Engineer: The target is an antibiotic biosynthesis monooxygenase from the Terrabacteria group, possibly a single domain of it: MILVRTWFRTKWGAASTVVELLKGISTTLEAARRARIYTDLSGELFTVTWETEWPSLAAYEAAFEEIRQGDEYRELMTEIVDLVQTGGREYLLQRWPEG

The starting minibinder is: HEEEGEGSREEDEAEKEVLVAELRAAADELQAAIDAGASPDELKALASKNFSAFVAVARHRQQLPLRRRPDPEVEAAFERFYEVQLEYQRLRQQ

Modelled complex:
Amino acid sequence: MILVRTWFRTKWGAASTVVELLKGISTTLEAARRARIYTDLSGELFTVTWETEWPSLAAYEAAFEEIRQGDEYRELMTEIVDLVQTGGREYLLQRWPEG
Amino acid sequence: HEEEGEGSREEDEAEKEVLVAELRAAADELQAAIDAGASPDELKALASKNFSAFVAVARHRQQLPLRRRPDPEVEAAFERFYEVQLEYQRLRQQ
């Protein structure tokens, strides 16, 4: 099991819209049913973090390659590109629980 | 006159009404197709249409001044969208 964490630093006033868009795409992704979205409670203002769980990195890469070619993803990215200043992606191996 | 234009405010409200109505209709159309046992291809097309209508509402809201973004009709339309999309996803997994 891996966690894919994608974070965005949004423009001022854009965090809530980024949250809604990520909620929207999460409802269209079968493999991302356990998506979680966070905003800053402390630290960098206007940070949105999107976490999804996958059985393996290979499963994530296969699913995301298909998603990247879909109209929903393209439409999502068109909107997000103008709302965020920077972002990153982290891949974390789940050590516990294992099952 | 207004800094942000009073005609612009009325145009923003009229556009919101159209976009929210389109989102509600798209969500209702998808729900009706789910209830009717429509084909997977038809459901996929309607879910895509529902997603596009959702994005249009989100885009419009982002263009408003912050003080005008809270809107119970928009919130309700988003909640309806999420409910119907999640119902569709459950069917795909069966």

Analyst: Every structure and binding outcome here is computed, not measured.

Engineer: The first round is Val55Gln. In the binder's second helix, Val55 rests against the target's Glu75 and Glu79. Does the swap leave binding unchanged?

Analyst: No, predicted binding falls sharply, and no reliable bound arrangement emerges. A compact valine may fit against the carbon stretches of those glutamates better than a longer, polar glutamine. We keep the starting design.

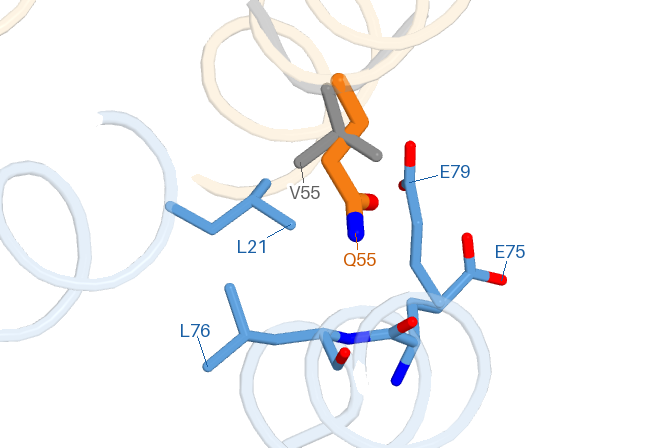
Val55Gln near target Glu75 and Glu79, with the old side chain gray, the new one orange and target residues blue. Here and below, any dashes link polar atoms that lie close in one sampled model; the text follows the consensus of the predictions, so the two can differ.

Engineer: Would Val55Trp, replacing that same valine beside the target's glutamates, hurt how the binder sticks?

Analyst: Yes, it's predicted to hurt badly, again without a trustworthy complex. Tryptophan is hydrophobic but much bulkier, so space may be the constraint here. Valine stays.

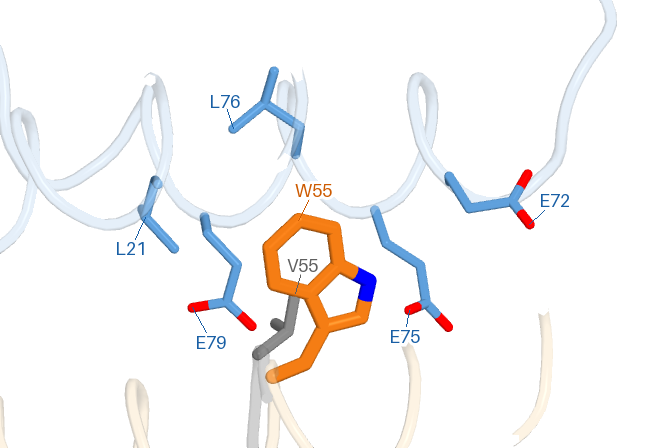
Val55Trp with target Leu21, Glu72, Glu75, Leu76 and Glu79.

Engineer: Arg92, in the binder's third helix, only grazes the target's Thr28. Which way does Arg92Ile shift affinity?

Analyst: Steeply downward, by prediction, and the binder's placement becomes uncertain. So slight a contact doesn't explain that, though losing a positive charge near the target's Glu30 could matter. Arginine stays.

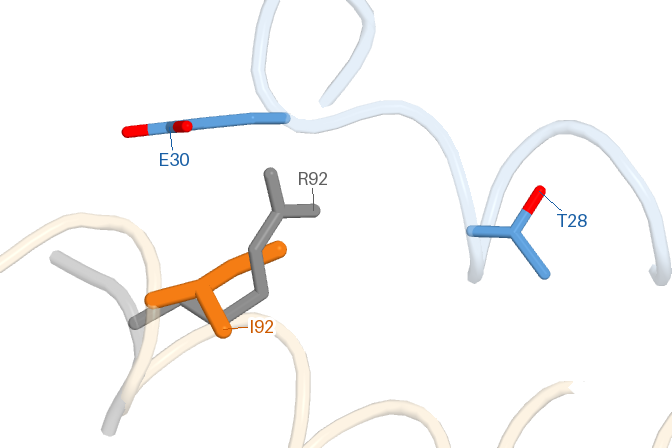
Arg92Ile, overlaid on the earlier design's pose, with target Thr28 and Glu30.

Engineer: Phe81, on the same binder helix, lies against the target's Gly24. Does Phe81Gly impair binding?

Analyst: Yes, severely in the model, which finds no convincing way to dock it. The target's glycine leaves a flat patch that a ring can cover. Removing the ring probably opens a gap, and glycine also tends to destabilize helices. We keep phenylalanine.

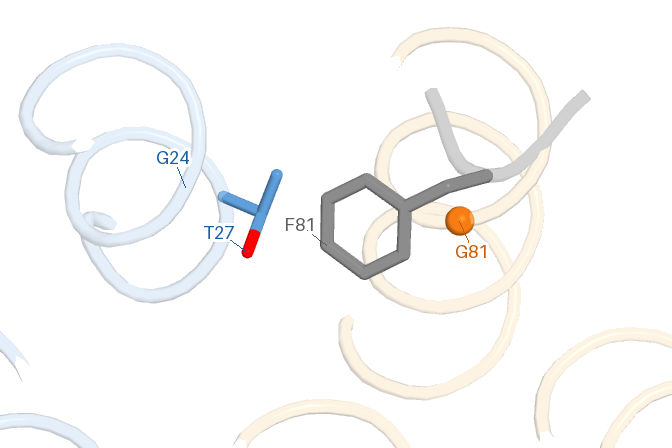
Phe81Gly with target Gly24 and Thr27.

Engineer: Binder Phe54 touches the target's Glu20, Leu21 and Gly24, while binder Val55 meets its Glu75 and Glu79. Should Phe54Val + Val55Thr be avoided?

Analyst: Yes, expected binding drops a long way, with no dependable structure of the complex. One swap shrinks a hydrophobic side chain and the other adds a polar hydroxyl. Either could be responsible, and neither is kept.

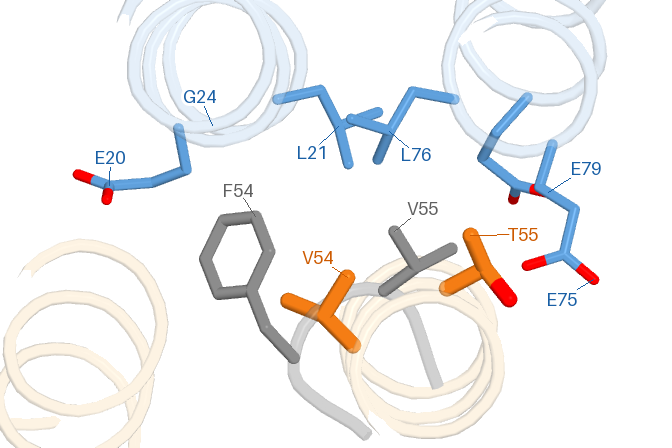
Phe54Val + Val55Thr with target Glu20, Leu21, Gly24, Glu75 and Glu79.

Engineer: Gln85, in the binder's third helix, leans on the target's Thr27. Any binding benefit from Gln85Glu?

Analyst: None. It's a large predicted liability and leaves the binding mode unresolved. Glutamate has nearly the same shape, but it cannot donate a hydrogen bond and brings negative charge to an already acidic surface. Either may count against it, and glutamine stays.

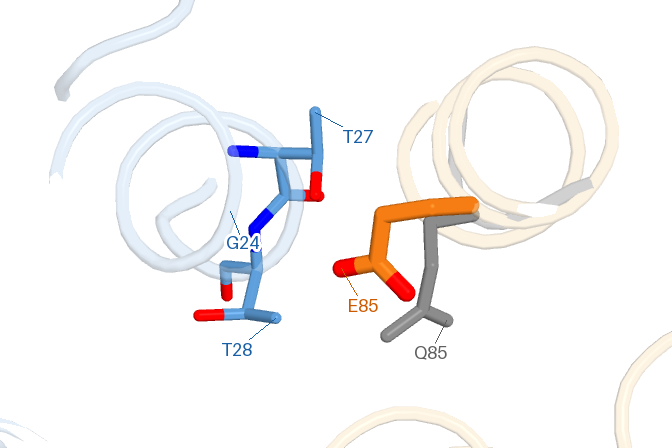
Gln85Glu, superimposed on the earlier design's pose, with target Gly24, Thr27 and Thr28.

Engineer: Tyr82, also in the binder's third helix, hydrogen-bonds to the target's Glu20 and contacts its Lys23, Gly24 and Thr27. Does Tyr82Gln leave binding unchanged?

Analyst: No, predicted binding goes up. The glutamine touches only the target's Thr27, while binder Gln89 gains a hydrogen bond to the backbone of target Thr28. Perhaps shedding the ring lets the helix settle more favorably. This becomes the best design so far.

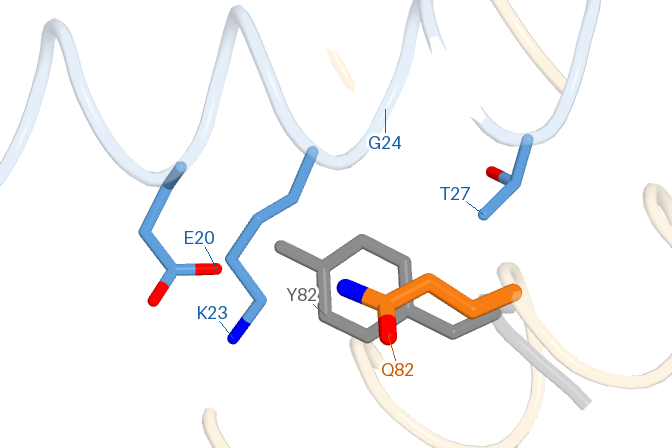
Tyr82Gln with target Glu20, Lys23, Gly24 and Thr27.

Engineer: Binder Ala58, in the second helix, hardly reaches the target's Thr17 and Leu21. Binder Gln89 has that backbone bond and lies along target Thr28, Leu29 and Glu30. Would Ala58Leu + Gln89Lys hurt?

Analyst: No, the prediction is that it helps. The leucine nestles against target Glu20 and Leu21, although binder Phe54 loses touch with Leu21. The lysine hydrogen-bonds to the target backbone at Ser26, Leu29 and Ala32. Leucine plausibly fills spare room, while lysine's positive tip suits the carbonyl oxygens where a target helix ends. The credit can't be divided, and both carry forward.

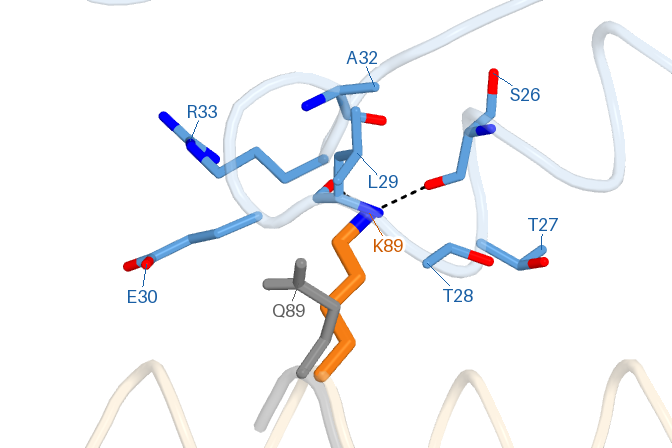
Gln89Lys with target Ser26, Leu29, Glu30 and Ala32.

Engineer: Binder Phe54 now covers the target's Glu20 and Gly24, and binder Leu58 its Glu20 and Leu21. Predict the direction for Phe54Trp + Leu58Thr.

Analyst: Downward; affinity likely drops a great deal. The tryptophan adds a hydrogen bond to target Glu20, and the threonine keeps leucine's partners, but binder Phe51 and Phe81 both come away from target Gly24. The larger ring may displace its neighbors, or threonine may fill the space poorly. The pair is dropped.

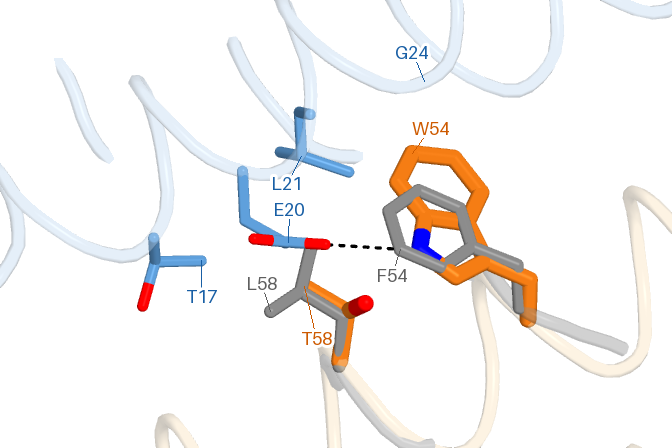
Phe54Trp + Leu58Thr with target Thr17, Glu20, Leu21 and Gly24.

Engineer: Binder Gln82 sits against the target's Thr27. Does Gln82Ala impair binding?

Analyst: Yes, modelled binding weakens. Alanine scarcely reaches that threonine, and hydrogen bonds disappear from binder Gln85 to target Thr28 and from binder Lys89 to the backbone of target Ala32. With tyrosine and alanine both behind glutamine, an intermediate size seems to suit this spot. Glutamine remains.

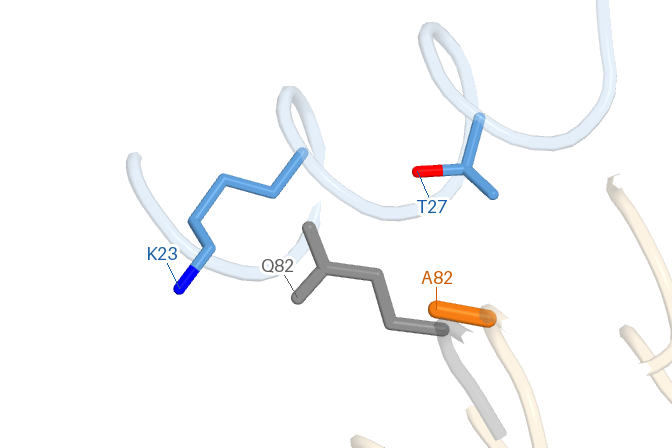
Gln82Ala with target Lys23 and Thr27.

Engineer: Ala47, in the binder's second helix, just brushes the target's Glu72. Should Ala47Asn be avoided?

Analyst: Yes, computed binding falls heavily. The asparagine hydrogen-bonds to Glu72, but binder Ser48 loses its own bond to that glutamate. Binder Phe51 also leaves target Ile25, and binder Phe81 leaves target Gly24. The new bond appears to replace an existing one at the expense of packing, so alanine stays.

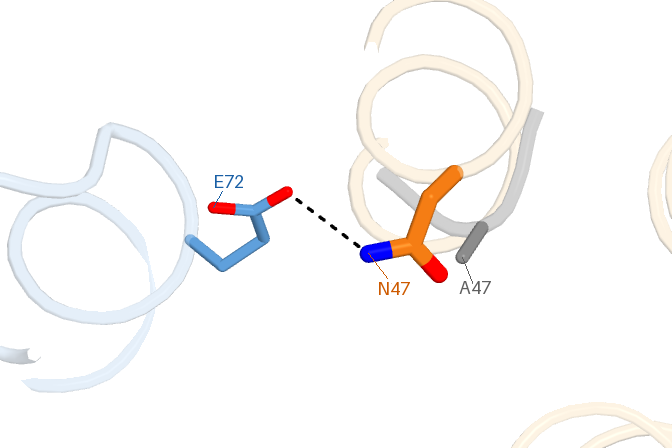
Ala47Asn with target Glu72.

Engineer: Tyr88, in the binder's third helix, makes only glancing contact with the target's Thr28. Any benefit from Tyr88Arg?

Analyst: Yes, a predicted benefit. The arginine hydrogen-bonds to the backbone of Thr28 and forms a salt bridge with target Glu30. Binder Phe51 and Gln85 gain packing on Thr28, though binder Arg61 loses its bond to target Ser16. A long, positive side chain seems well matched to this acidic loop. This is now the best design so far.

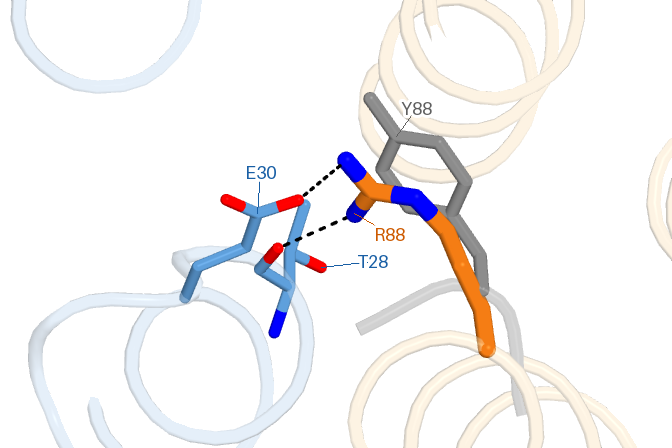
Tyr88Arg with target Thr28 and Glu30.

Engineer: Arg59, in the binder's second helix, makes a salt bridge with the target's Glu79. Does Arg59Tyr leave binding unchanged?

Analyst: No, predicted binding goes far down. Tyrosine still rests on Glu79, but the charge pairing is gone, as is binder Gln85's hydrogen bond to target Thr28. Contact alone apparently can't replace the opposite charge. We keep arginine.

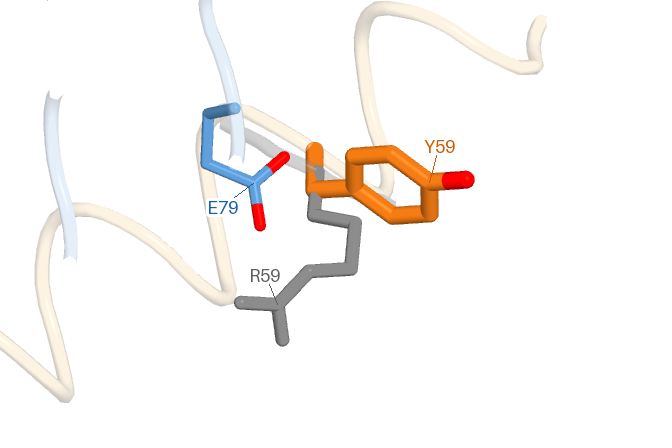
Arg59Tyr with target Glu79.

Engineer: Binder Gln85 touches the target's Thr27 and Thr28 and hydrogen-bonds to the latter. Would Gln85Tyr hurt?

Analyst: Yes, it's expected to hurt considerably. Tyrosine touches both threonines but loses the bond. Binder Arg88 and Lys89 also lose their backbone bonds to target Thr28 and Ser26, respectively. Given the glutamate result too, this position probably needs a neutral, modestly sized hydrogen-bonding group. Glutamine is retained.

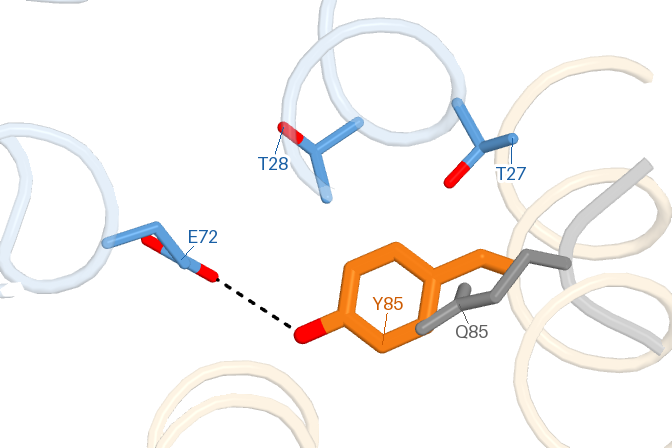
Gln85Tyr with target Thr27, Thr28 and Glu72.

Engineer: Binder Arg59 pairs with target Glu79. Nearby, binder Gln62 hydrogen-bonds to the target's Thr17 and Gly13 backbone, and contacts its Ala14 and Leu83. Which way does Arg59Val + Gln62Leu move affinity?

Analyst: Strongly downward, the predictions say. Valine merely touches target Glu79, and leucine keeps only target Leu83. Neither side chain can make the polar interactions it replaces. That fits the earlier loss of this salt bridge, but leucine's share is unknown. Neither swap carries forward.

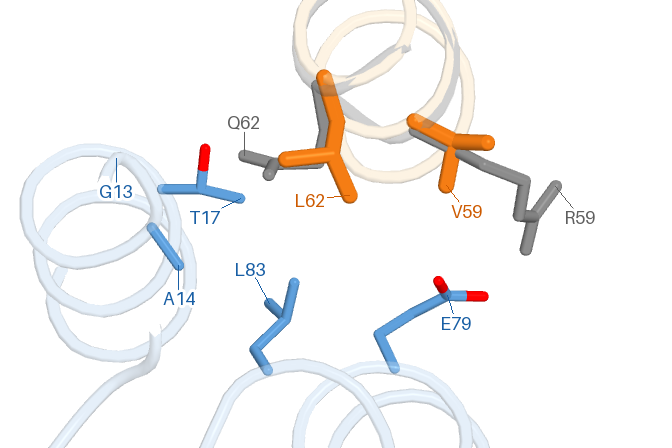
Arg59Val + Gln62Leu with target Gly13, Ala14, Thr17, Glu79 and Leu83.

Engineer: Binder Leu58 lies on the target's Glu20 and Leu21, and binder Lys89 bonds to its backbone at Ser26, Leu29 and Ala32. Does Leu58Ile + Lys89Leu impair binding?

Analyst: Yes, predicted binding is weaker. Isoleucine keeps the same partners, while the new leucine touches target Leu29, Glu30 and Arg33 without hydrogen bonding. Binder Gln62 and Arg69 also let go of target Gly13. Losing lysine's bonds is a plausible cause, though isoleucine's different branching may contribute. Both are set aside.

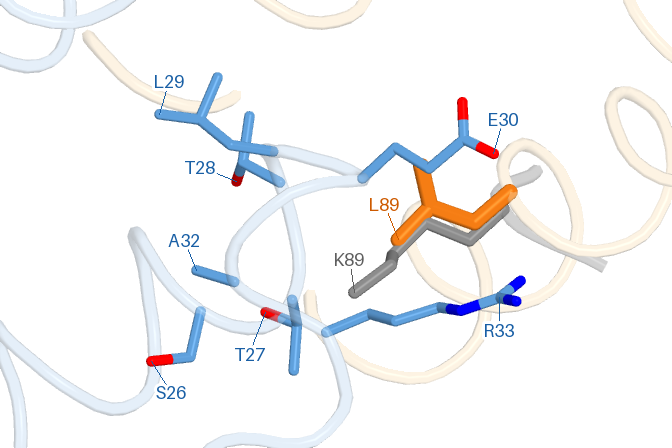
Lys89Leu with target Ser26, Leu29, Glu30, Ala32 and Arg33.

Engineer: Phe51, in the binder's second helix, spans the target's Gly24, Ile25, Thr28 and Glu72, and binder Lys89 holds those same backbone groups. Should Phe51Val + Lys89Arg be avoided?

Analyst: Yes, modelled binding drops. Valine reaches only target Glu72 and Leu76, and binder Phe81 slips off target Gly24. Arginine keeps the bonds to target Ser26 and Leu29 but misses Ala32. The missing ring may matter most, but the effects aren't separable. The best design so far stands.

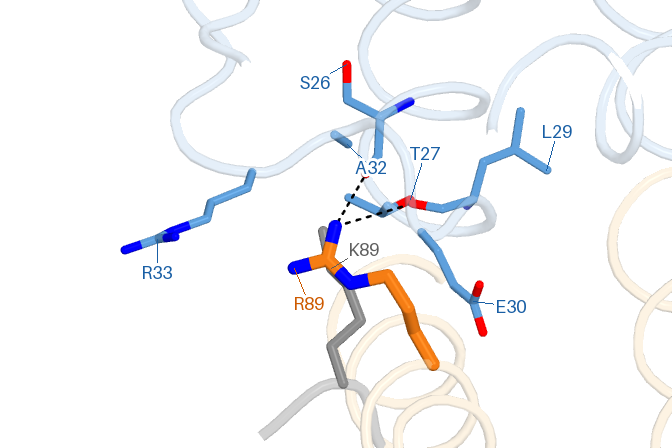
Lys89Arg with target Ser26, Leu29, Glu30 and Ala32.

Engineer: Binder Leu58 contacts the target's Glu20 and Leu21, while binder Arg88 engages its Thr28 backbone and Glu30. Any benefit from Leu58Arg + Arg88Val?

Analyst: None. The predicted loss is large, and no credible complex forms. The pair puts a charge beside a target leucine and removes the side chain that made a salt bridge. Either might be costly, and neither is kept.

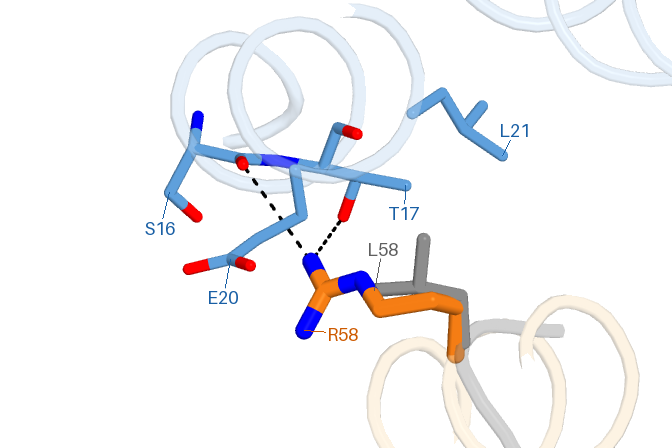
Leu58Arg with target Ser16, Thr17, Glu20 and Leu21.

Engineer: Which design comes out best overall?

Analyst: The one carrying Ala58Leu + Tyr82Gln + Tyr88Arg + Gln89Lys. Its predicted binding is far better than the starting design's, and its interface is modelled with confidence. Its sequence is: HEEEGEGSREEDEAEKEVLVAELRAAADELQAAIDAGASPDELKALASKNFSAFVAVLRHRQQLPLRRRPDPEVEAAFERFQEVQLERKRLRQQ

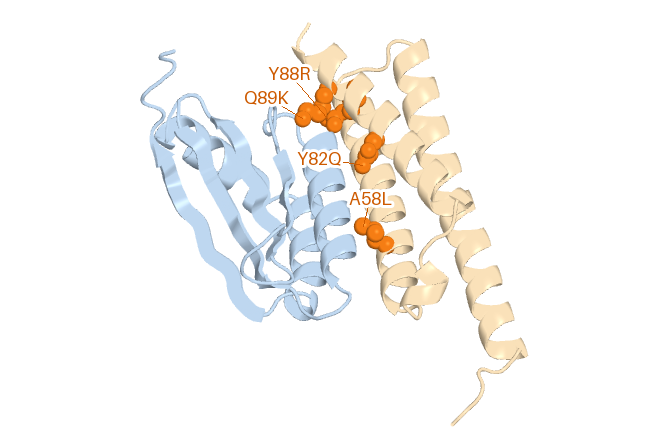
The whole final complex, with the target pale blue, the binder pale orange and side chains that differ from the start as orange spheres.

Engineer: What does this target want from a binder?

Analyst: The predictions favor a hydrophobic center over the target helix running from Glu20 to Thr28. The binder supplies it with Phe51, Phe54, Leu58 and Phe81, though only Phe81 was changed on its own. Beside it, they favor compact Val55 and small Ala47.

Around that center, they favor positive binder side chains: Arg59 against target Glu79, Arg88 and Arg92 against target Glu30, and Lys89 against the backbone at the helix end. Neutral glutamines suit binder positions 82 and 85 by the target's Thr27 and Thr28, and binder Gln62 provides hydrogen bonds at target Gly13 and Thr17.

The modelled results argue against stripping away the central rings, putting bulky aromatics at binder positions 55, 82 or 85, placing negative charge at 85, or trading salt bridges for plain packing. They also favor preserving the surrounding fit over adding a hydrogen bond that disturbs it.